The target was a cyclophilin-like domain-containing protein from Thomasclavelia.

Target sequence: MIGYLVKQNIDKQGKEESKEMIKIKIEINGQMFLATLDDTPTSQALLEKLPMVLTMKELNGNEKFYNLEYSLPVTSQSVNQINKGDLMLFHDNCLVLFYQDFLSKYQYTRIGQIDDAGNINQIVGAGDLVVSFMKYRNGEENGNN

Starting minibinder sequence: QKVEEAKEKAEEKFKILLNKLKKLGSKKMEKKLKKFFETFFSETSDAESYEELLDEIEKYAAYLIAEAKSQ

Here is the predicted structure of the unmutated complex.
């Protein structure tokens, strides 16, 4: 029984599959960003919760976080390098948006990254931040509101 | 020996962080930290895993403390 299931999974994963990039829109202080999500159970579960508007809280001058009232799937691992625009999950419910580059010893489940985050640290501010997360369809223009 | 030392360090850190949350008056955050620790502590058996637990409770508590202070 187990051997057959493993074989089926190996065959499925051993074939190259053309997968659509998973993208979402993130709005911060009137600026719209695109983010690319990893194709993982965590990212799929997050997509099912969109749209959402979160008042994210500040920690350490390098991250905004929000403790969700529900859990997402967890595959925590050491990430070591954090980059601006990284979107990650700590534990099973703490959504984290990083806005600085730094080394971290902590474990996260990676969700994705803002595609062009080079100036995000200049727009997030020092305190609470209202962040809108929205679904994105391929072919939509990245609009300014 | 190393396992016992790492285990004791994780327990001590948890108690310190839990007391910080108690002083902030946030029962909700205390419950979250306690549940987190109890869940992973019961599944931890080697020194490296206890050291990872110590780091993880430190970070999770930082999020919980920040949230408690903003209330």
């Amino acid at each position: 029984m187990i051997g057959y299931l493993v074989k089926q999974n190996i065959d499925k994963q051993g074939k190259e599959e053309s997968k659509e990039m998973i993208k979402i829109k993130i709005e911060i202080n009137g600026q719209m960003f695109l983010a690319t999500l990893d194709d993982t159970p965590t990212s799929q579960a997050l997509l099912e919760k969109l749209p959402m508007v979160l008042t994210m809280k500040e920690l350490n001058g390098n991250e905004k976080f929000y403790n969700l009232e529900y859990s997402l799937p967890v595959t925590s691992q050491s990430v070591n390098q954090i980059n601006k625009g990284d979107l990650m999950l700590f534990h099973d419910n703490c959504l984290v948006l990083f806005y600085q580059d730094f080394l971290s010893k902590y474990q996260y489940t990676r969700i994705g990254q803002i595609d062009d985050a080079g100036n995000i640290n200049q727009i997030v501010g020092a305190g609470d931040l209202v962040v809108s997360f929205m679904k994105y369809r391929n072919g939509e223009e990245n609009g300014n509101n | 020996q190393k396992v016992e030392e790492a285990k004791e360090k994780a327990e001590e850190k948890f108690k310190i962080l839990l007391n910080k949350l108690k002083k902030l008056g946030s029962k909700k955050m205390e419950k979250k930290l306690k549940k987190f620790f109890e869940t992973f502590f019961s599944e931890t058996s080697d020194a490296e895993s206890y050291e990872e637990l110590l780091d993880e409770i430190e970070k999770y508590a930082a999020y919980l403390i920040a949230e408690a202070k903003s209330q």

Every structure and every effect on binding was predicted by computer rather than measured.

Trial 1 made the mutation Lys59→Tyr in the binder. The lysine had formed a salt bridge with target Glu63 and rested against target Phe90 and Tyr106. Think of this mutation as a large predicted downgrade from the reference, meaning the best design so far, here the starting one. Tyrosine kept both aromatic neighbors and hydrogen-bonded to target Glu63 and Tyr108, but a bulky neutral ring was probably a poor substitute for a slender charged chain.

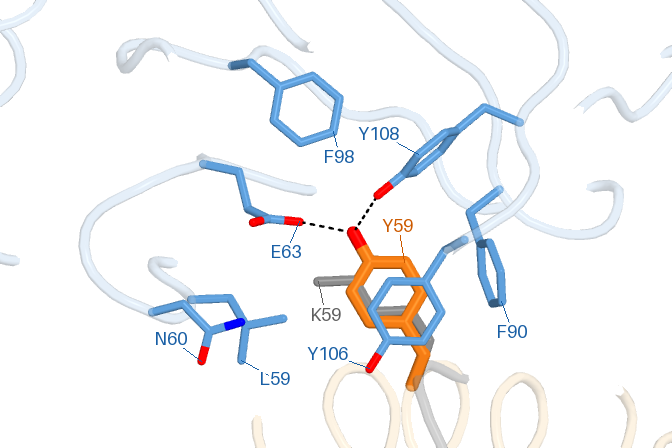
Lys59→Tyr near target Glu63, Phe90, Tyr106 and Tyr108, with the old side chain gray, the new one orange and target residues blue. Throughout, dashed lines are the polar contacts of just the one model drawn; only those that persist from model to model count as bonds in the text.

Trial 2 combined Lys59→Ile, Tyr60→Phe and Glu67→Gln. The lysine had paired with target Glu63, the tyrosine had touched target Phe90 and His91, and the glutamate had lain against target Lys57. The resulting complex was predicted to be far looser than with the reference. Ile59 lacked the salt bridge, Phe60 kept only Phe90, and Gln67 hydrogen-bonded to target Asn67 instead. The lost charge pair may have contributed, but the three effects could not be separated.

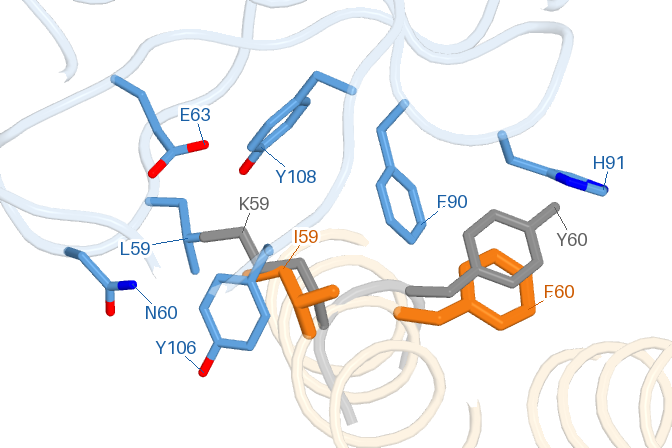
Lys59→Ile and Tyr60→Phe, with target Glu63, Phe90, His91 and Tyr106.

Trial 3 introduced Ala66→Trp in the binder's third helix, where the alanine's methyl group had met target Phe65. The modelled interaction lost a great deal of strength against the reference. The binder adopted a different pose, with the tryptophan against target Glu69, suggesting that the original arrangement had no room for so large a ring system.

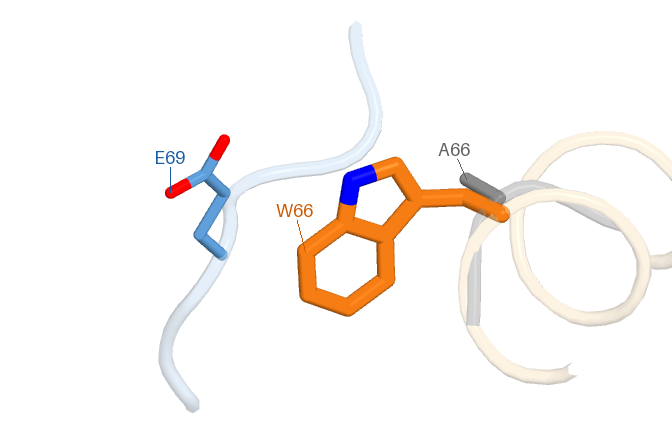
Ala66→Trp and target Glu69, with the earlier binder superimposed on the variant's pose.

Trial 4 tested Tyr60→Gln, replacing a ring that had leaned on target Phe90 and His91. Carrying this mutation, the binder was expected to bind worse than the reference. Glutamine reached only Phe90, and binder Glu56 no longer packed against target Gln107. Tyrosine seemed better able to span both target rings, which phenylalanine had not done in trial 2 either.

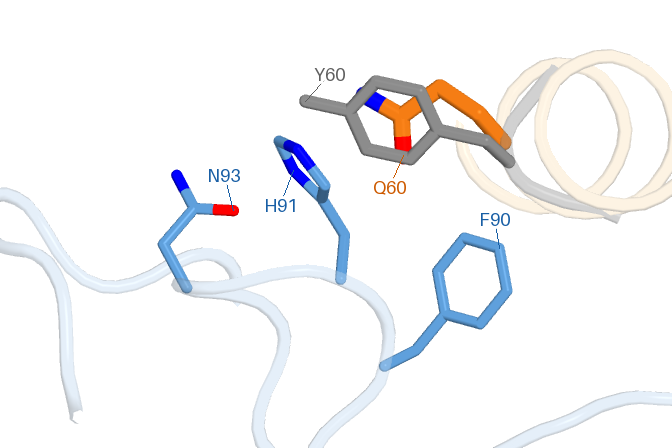
Tyr60→Gln beside target Phe90, His91 and Asn93.

Trial 5 made Lys59→Arg, exchanging the partner of target Glu63 for another positive residue. Think of this as a steep downgrade to predicted binding. Arginine preserved the salt bridge and the packing against target Phe90 and Tyr106, and added a hydrogen bond to target Tyr108, although binder Glu56 lost its packing with target Gln107. These contacts did not explain so large a drop, but positive charge alone was apparently insufficient.

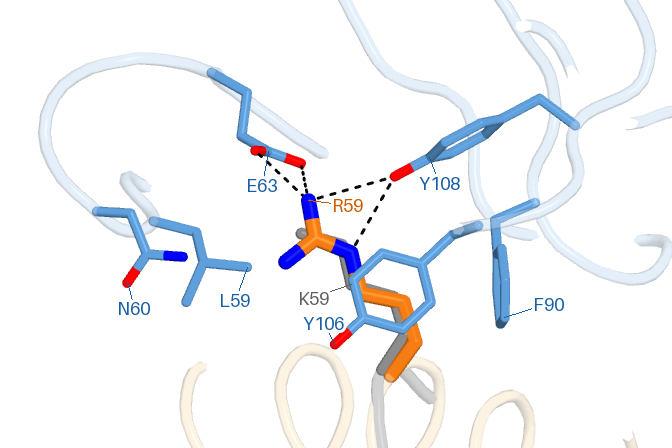
Lys59→Arg among target Glu63, Phe90, Tyr106 and Tyr108.

Trial 6 tried Ala66→Leu at the position facing target Phe65. The computed complex was about as tight as with the reference, and the mutation was not kept. Leucine touched target Leu59 as well as Phe65, while binder Tyr63 lost target Val96 and binder Ser70 lost target Lys57. The local gain may have been cancelled by those losses.

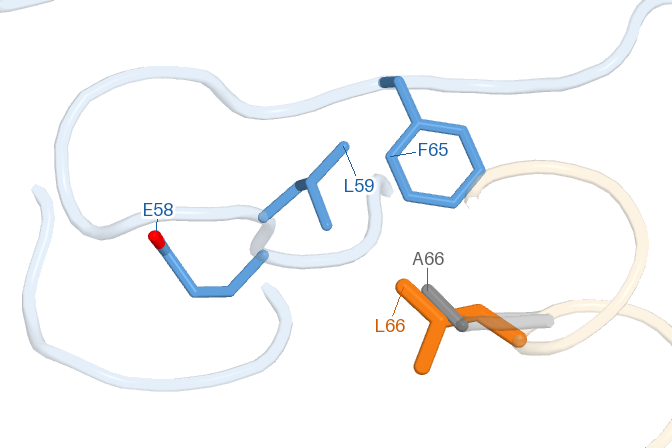
Ala66→Leu with target Glu58, Leu59 and Phe65.

Trial 7 introduced Glu56→Phe. The glutamate had lain against target Phe90 and Gln107 and hydrogen-bonded to the latter's backbone. The predicted interaction roughly kept the strength of the reference, which stayed in place. Phenylalanine gave up Gln107 and settled against target Phe90 and His91, plausibly trading a polar contact for aromatic packing of similar value.

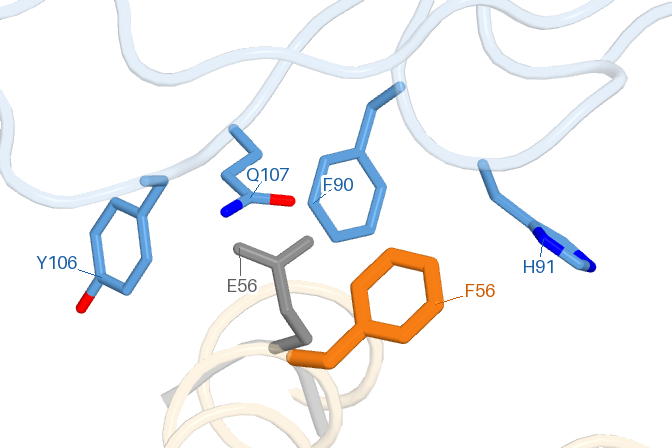
Glu56→Phe near target Phe90, His91, Tyr106 and Gln107.

Trial 8 brought together Phe36→Met, Ile57→Ala and Lys59→Leu. Phe36, in the binder's second helix, had touched target His91, Ile57 had no lasting target contact, and Lys59 had paired with target Glu63. With these mutations, the binder was predicted to bind far worse than the reference. Neither Met36 nor Ala57 engaged the target, and Leu59 sat among its aromatic rings without a salt bridge. Binder Glu56 also let go of target Gln107, and binder Tyr60 of His91, so several losses may have added up.

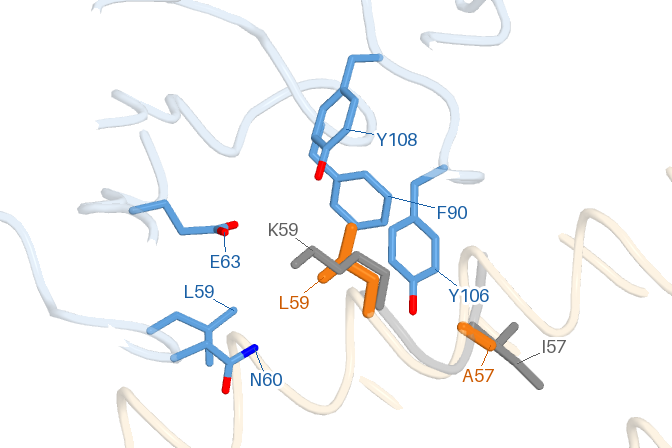
Lys59→Leu and Ile57→Ala, with target Glu63, Phe90, Tyr106 and Tyr108.

Trial 9 made Glu52→Ile in the third helix, where the glutamate had only grazed target Gln107. Think of this mutation as an upgrade to predicted binding, and the variant became the reference. Isoleucine likewise just brushed Gln107, so the contacts offered no explanation. Removing a negative charge at the edge of the interface might have helped.

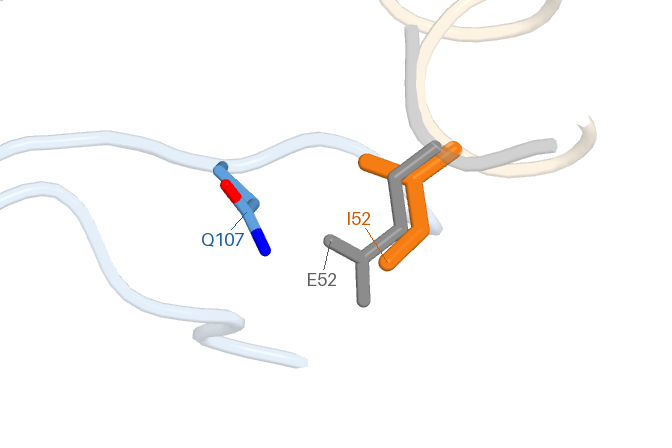
Glu52→Ile beside target Gln107.

Trial 10 tested Lys59→Gln, putting a neutral amide where the lysine had met target Glu63, Phe90 and Tyr106. The modelled complex was looser than with the reference. Glutamine retained both ring contacts and hydrogen-bonded to target Tyr108, as did binder Tyr63. In this setting, the new bonds apparently did not repay the loss of the salt bridge.

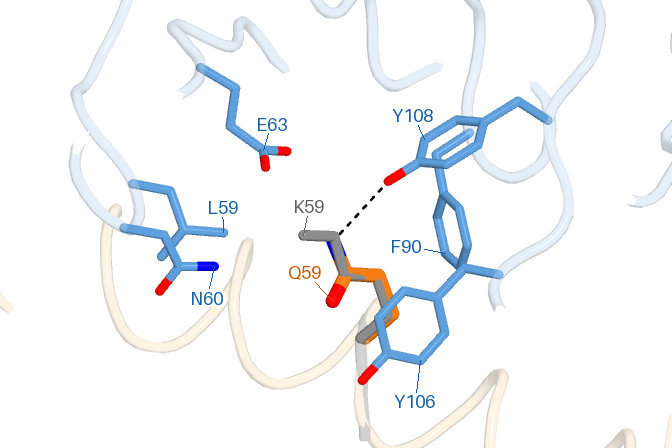
Lys59→Gln among target Glu63, Phe90, Tyr106 and Tyr108.

Trial 11 introduced Ala66→Gly, removing the methyl group next to target Phe65. The interaction was computed to lose much of its strength against the reference. Glycine only skimmed target Lys57 and Phe65, and binder Glu58 lost its salt bridge to target Lys105 and its hydrogen bond to target Tyr106. Reduced packing and glycine's tendency to destabilize helices were both plausible causes.

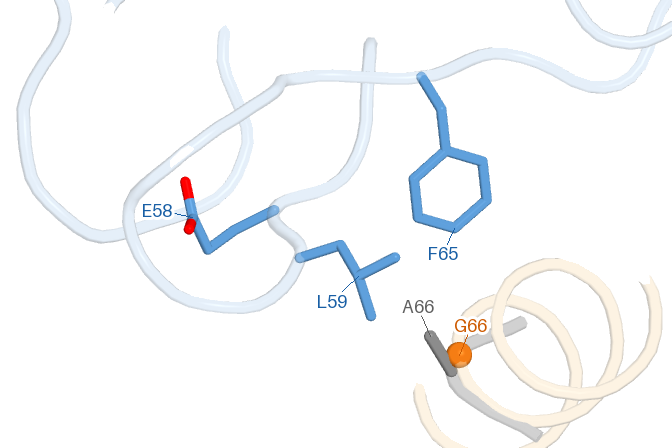
Ala66→Gly with target Glu58, Leu59 and Phe65.

Trial 12 combined Phe36→His, Ile52→Ser and Lys59→Met. On the target, the old residues had respectively touched His91, brushed Gln107 and paired with Glu63. Bearing all three mutations, the binder was expected to bind far worse than the reference. His36 added a hydrogen bond to His91, but Ser52 made no stable contact, Met59 kept only the aromatic packing, and binder Glu56 lost hold of Gln107. Earlier single mutations made positions 52 and 59 likely contributors, though neither was isolated here.

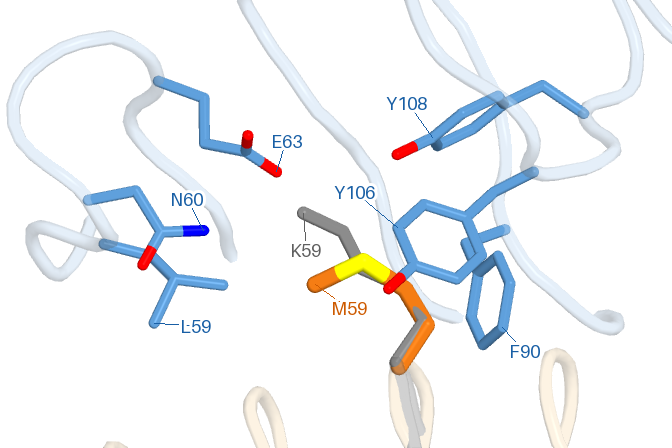
Lys59→Met near target Glu63, Phe90 and Tyr106.

Trial 13 made Lys32→Arg in the second helix, where the lysine had no persistent contact with the target. Think of this as a predicted upgrade to binding, and it was carried forward alongside Ile52. Arginine formed a salt bridge with target Glu69 and a hydrogen bond to the backbone of target Leu68, probably helped by its longer reach and multiple donor groups. Binder Lys28 also paired with Glu69, and binder Tyr60 and Tyr63 gained hydrogen bonds to target Asn93 and Tyr108, respectively. Binder Glu58, however, lost its polar links to target Lys105 and Tyr106.

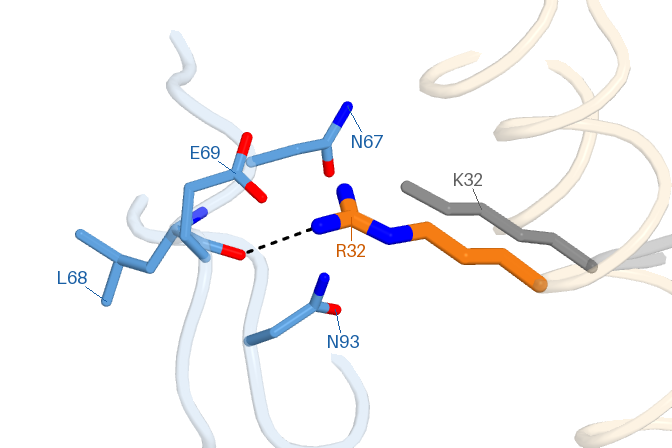
Lys32→Arg with target Asn67, Leu68, Glu69 and Asn93.

Trial 14 joined Phe36→Met, Phe40→Leu and Glu56→Gln. Both phenylalanines had rested on target His91, while the glutamate had touched target Phe90 and Gln107 and bonded to the latter's backbone. The complex was predicted to be tighter than with the reference, and all three mutations were kept. Met36 still met His91, Leu40 had no regular target partner, and Gln56 preserved the glutamate's contacts. Binder Glu58 regained its links to target Lys105 and Tyr106. That recovery may have helped, but no single mutation could be credited.

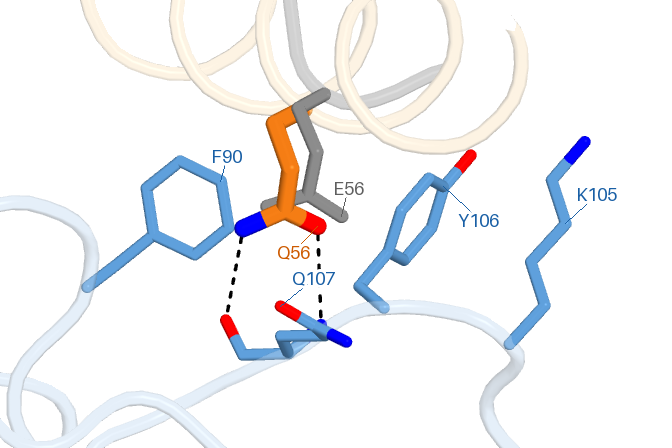
Glu56→Gln near target Phe90, Lys105, Tyr106 and Gln107.

Trial 15 combined Ser42→Ala, Lys59→Gln and Ala66→Val. The serine had no sustained target contact, the lysine had paired with target Glu63, and the alanine had touched target Phe65. The modelled interaction held about the strength of the reference, and the set was not adopted. Ala42 remained unengaged, Gln59 lost the salt bridge, and Val66 reached target Lys57 as well as Phe65. Since Lys59→Gln alone had been unfavorable, the valine, Ala42 or the mutations adopted in between may have compensated.

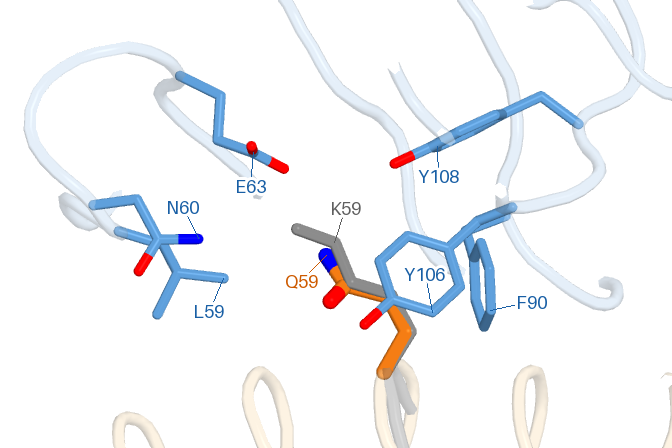
Lys59→Gln with target Glu63, Phe90 and Tyr106.

Trial 16 tested Gln56→His. The glutamine had nestled against target Phe90 and Gln107, with a hydrogen bond to the Gln107 backbone. Carrying histidine, the binder was predicted to bind far worse than the reference. It could not be placed reliably on the target, so its new contacts and the cause remained uncertain. A ring as such seemed an incomplete explanation, since phenylalanine had been tolerated here in an earlier design.

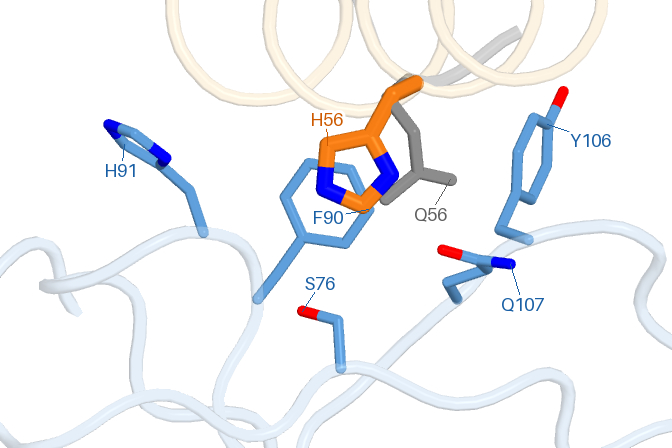
Gln56→His, with the variant overlaid on the earlier design's pose near target Phe90, His91 and Gln107.

Trial 17 introduced Leu54→Arg at a third-helix position that had no consistent contact with the target. Think of this mutation as neutral for predicted binding, leaving the reference unchanged. Arginine found no target partner either, which probably explained the indifference, although binder Glu67 slipped away from target Phe65.

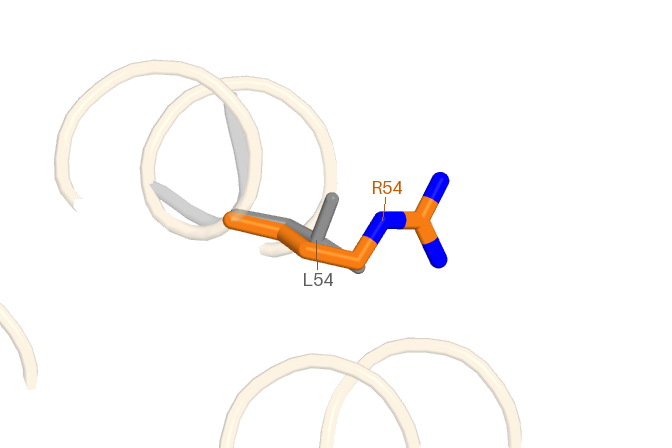
Leu54→Arg, with no target residue near enough to be drawn.

The best design overall came from trial 14 and carried Lys32→Arg, Phe36→Met, Phe40→Leu, Glu52→Ile and Glu56→Gln. It was predicted to bind far better than the starting design, and its interface was modelled with confidence.

Final sequence: QKVEEAKEKAEEKFKILLNKLKKLGSKKMEKRLKKMFETLFSETSDAESYEILLDQIEKYAAYLIAEAKSQ

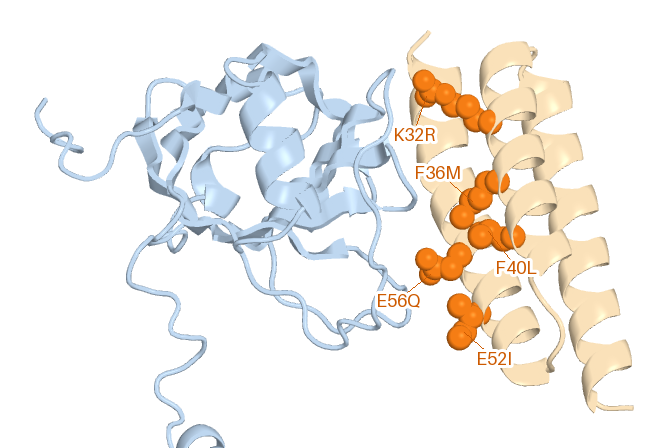
The whole final complex, with the target pale blue, the binder pale orange and the side chains that differ from the start as orange spheres.

Taken together, the predictions favored a binder whose third helix combined aromatic packing with well-placed polar groups. Binder Tyr63, never varied, lay against target Leu59, Phe65, Phe90, Cys94 and Val96 and hydrogen-bonded to target Glu63 and Tyr108. Binder position 59 preferred lysine, which paired with Glu63 while lying along target Phe90 and Tyr106. Position 60 preferred tyrosine, spanning target Phe90 and His91 and bonding to target Asn93. Position 66 suited alanine or a moderately sized aliphatic side chain against Phe65.

Around this center, the predictions favored arginine at binder position 32, joining binder Lys28 opposite target Glu69, and isoleucine over glutamate at position 52. Binder Gln56, bonded to the backbone of target Gln107, was favored as a set with Met36 and Leu40, while the unvaried binder Asp55 and Glu58 supplied negative charge opposite target Lys105. The changes to avoid in the binder, by these predictions, were glycine or tryptophan at 66, glutamine at 60, histidine at 56, and replacing Lys59 on its own, even with arginine.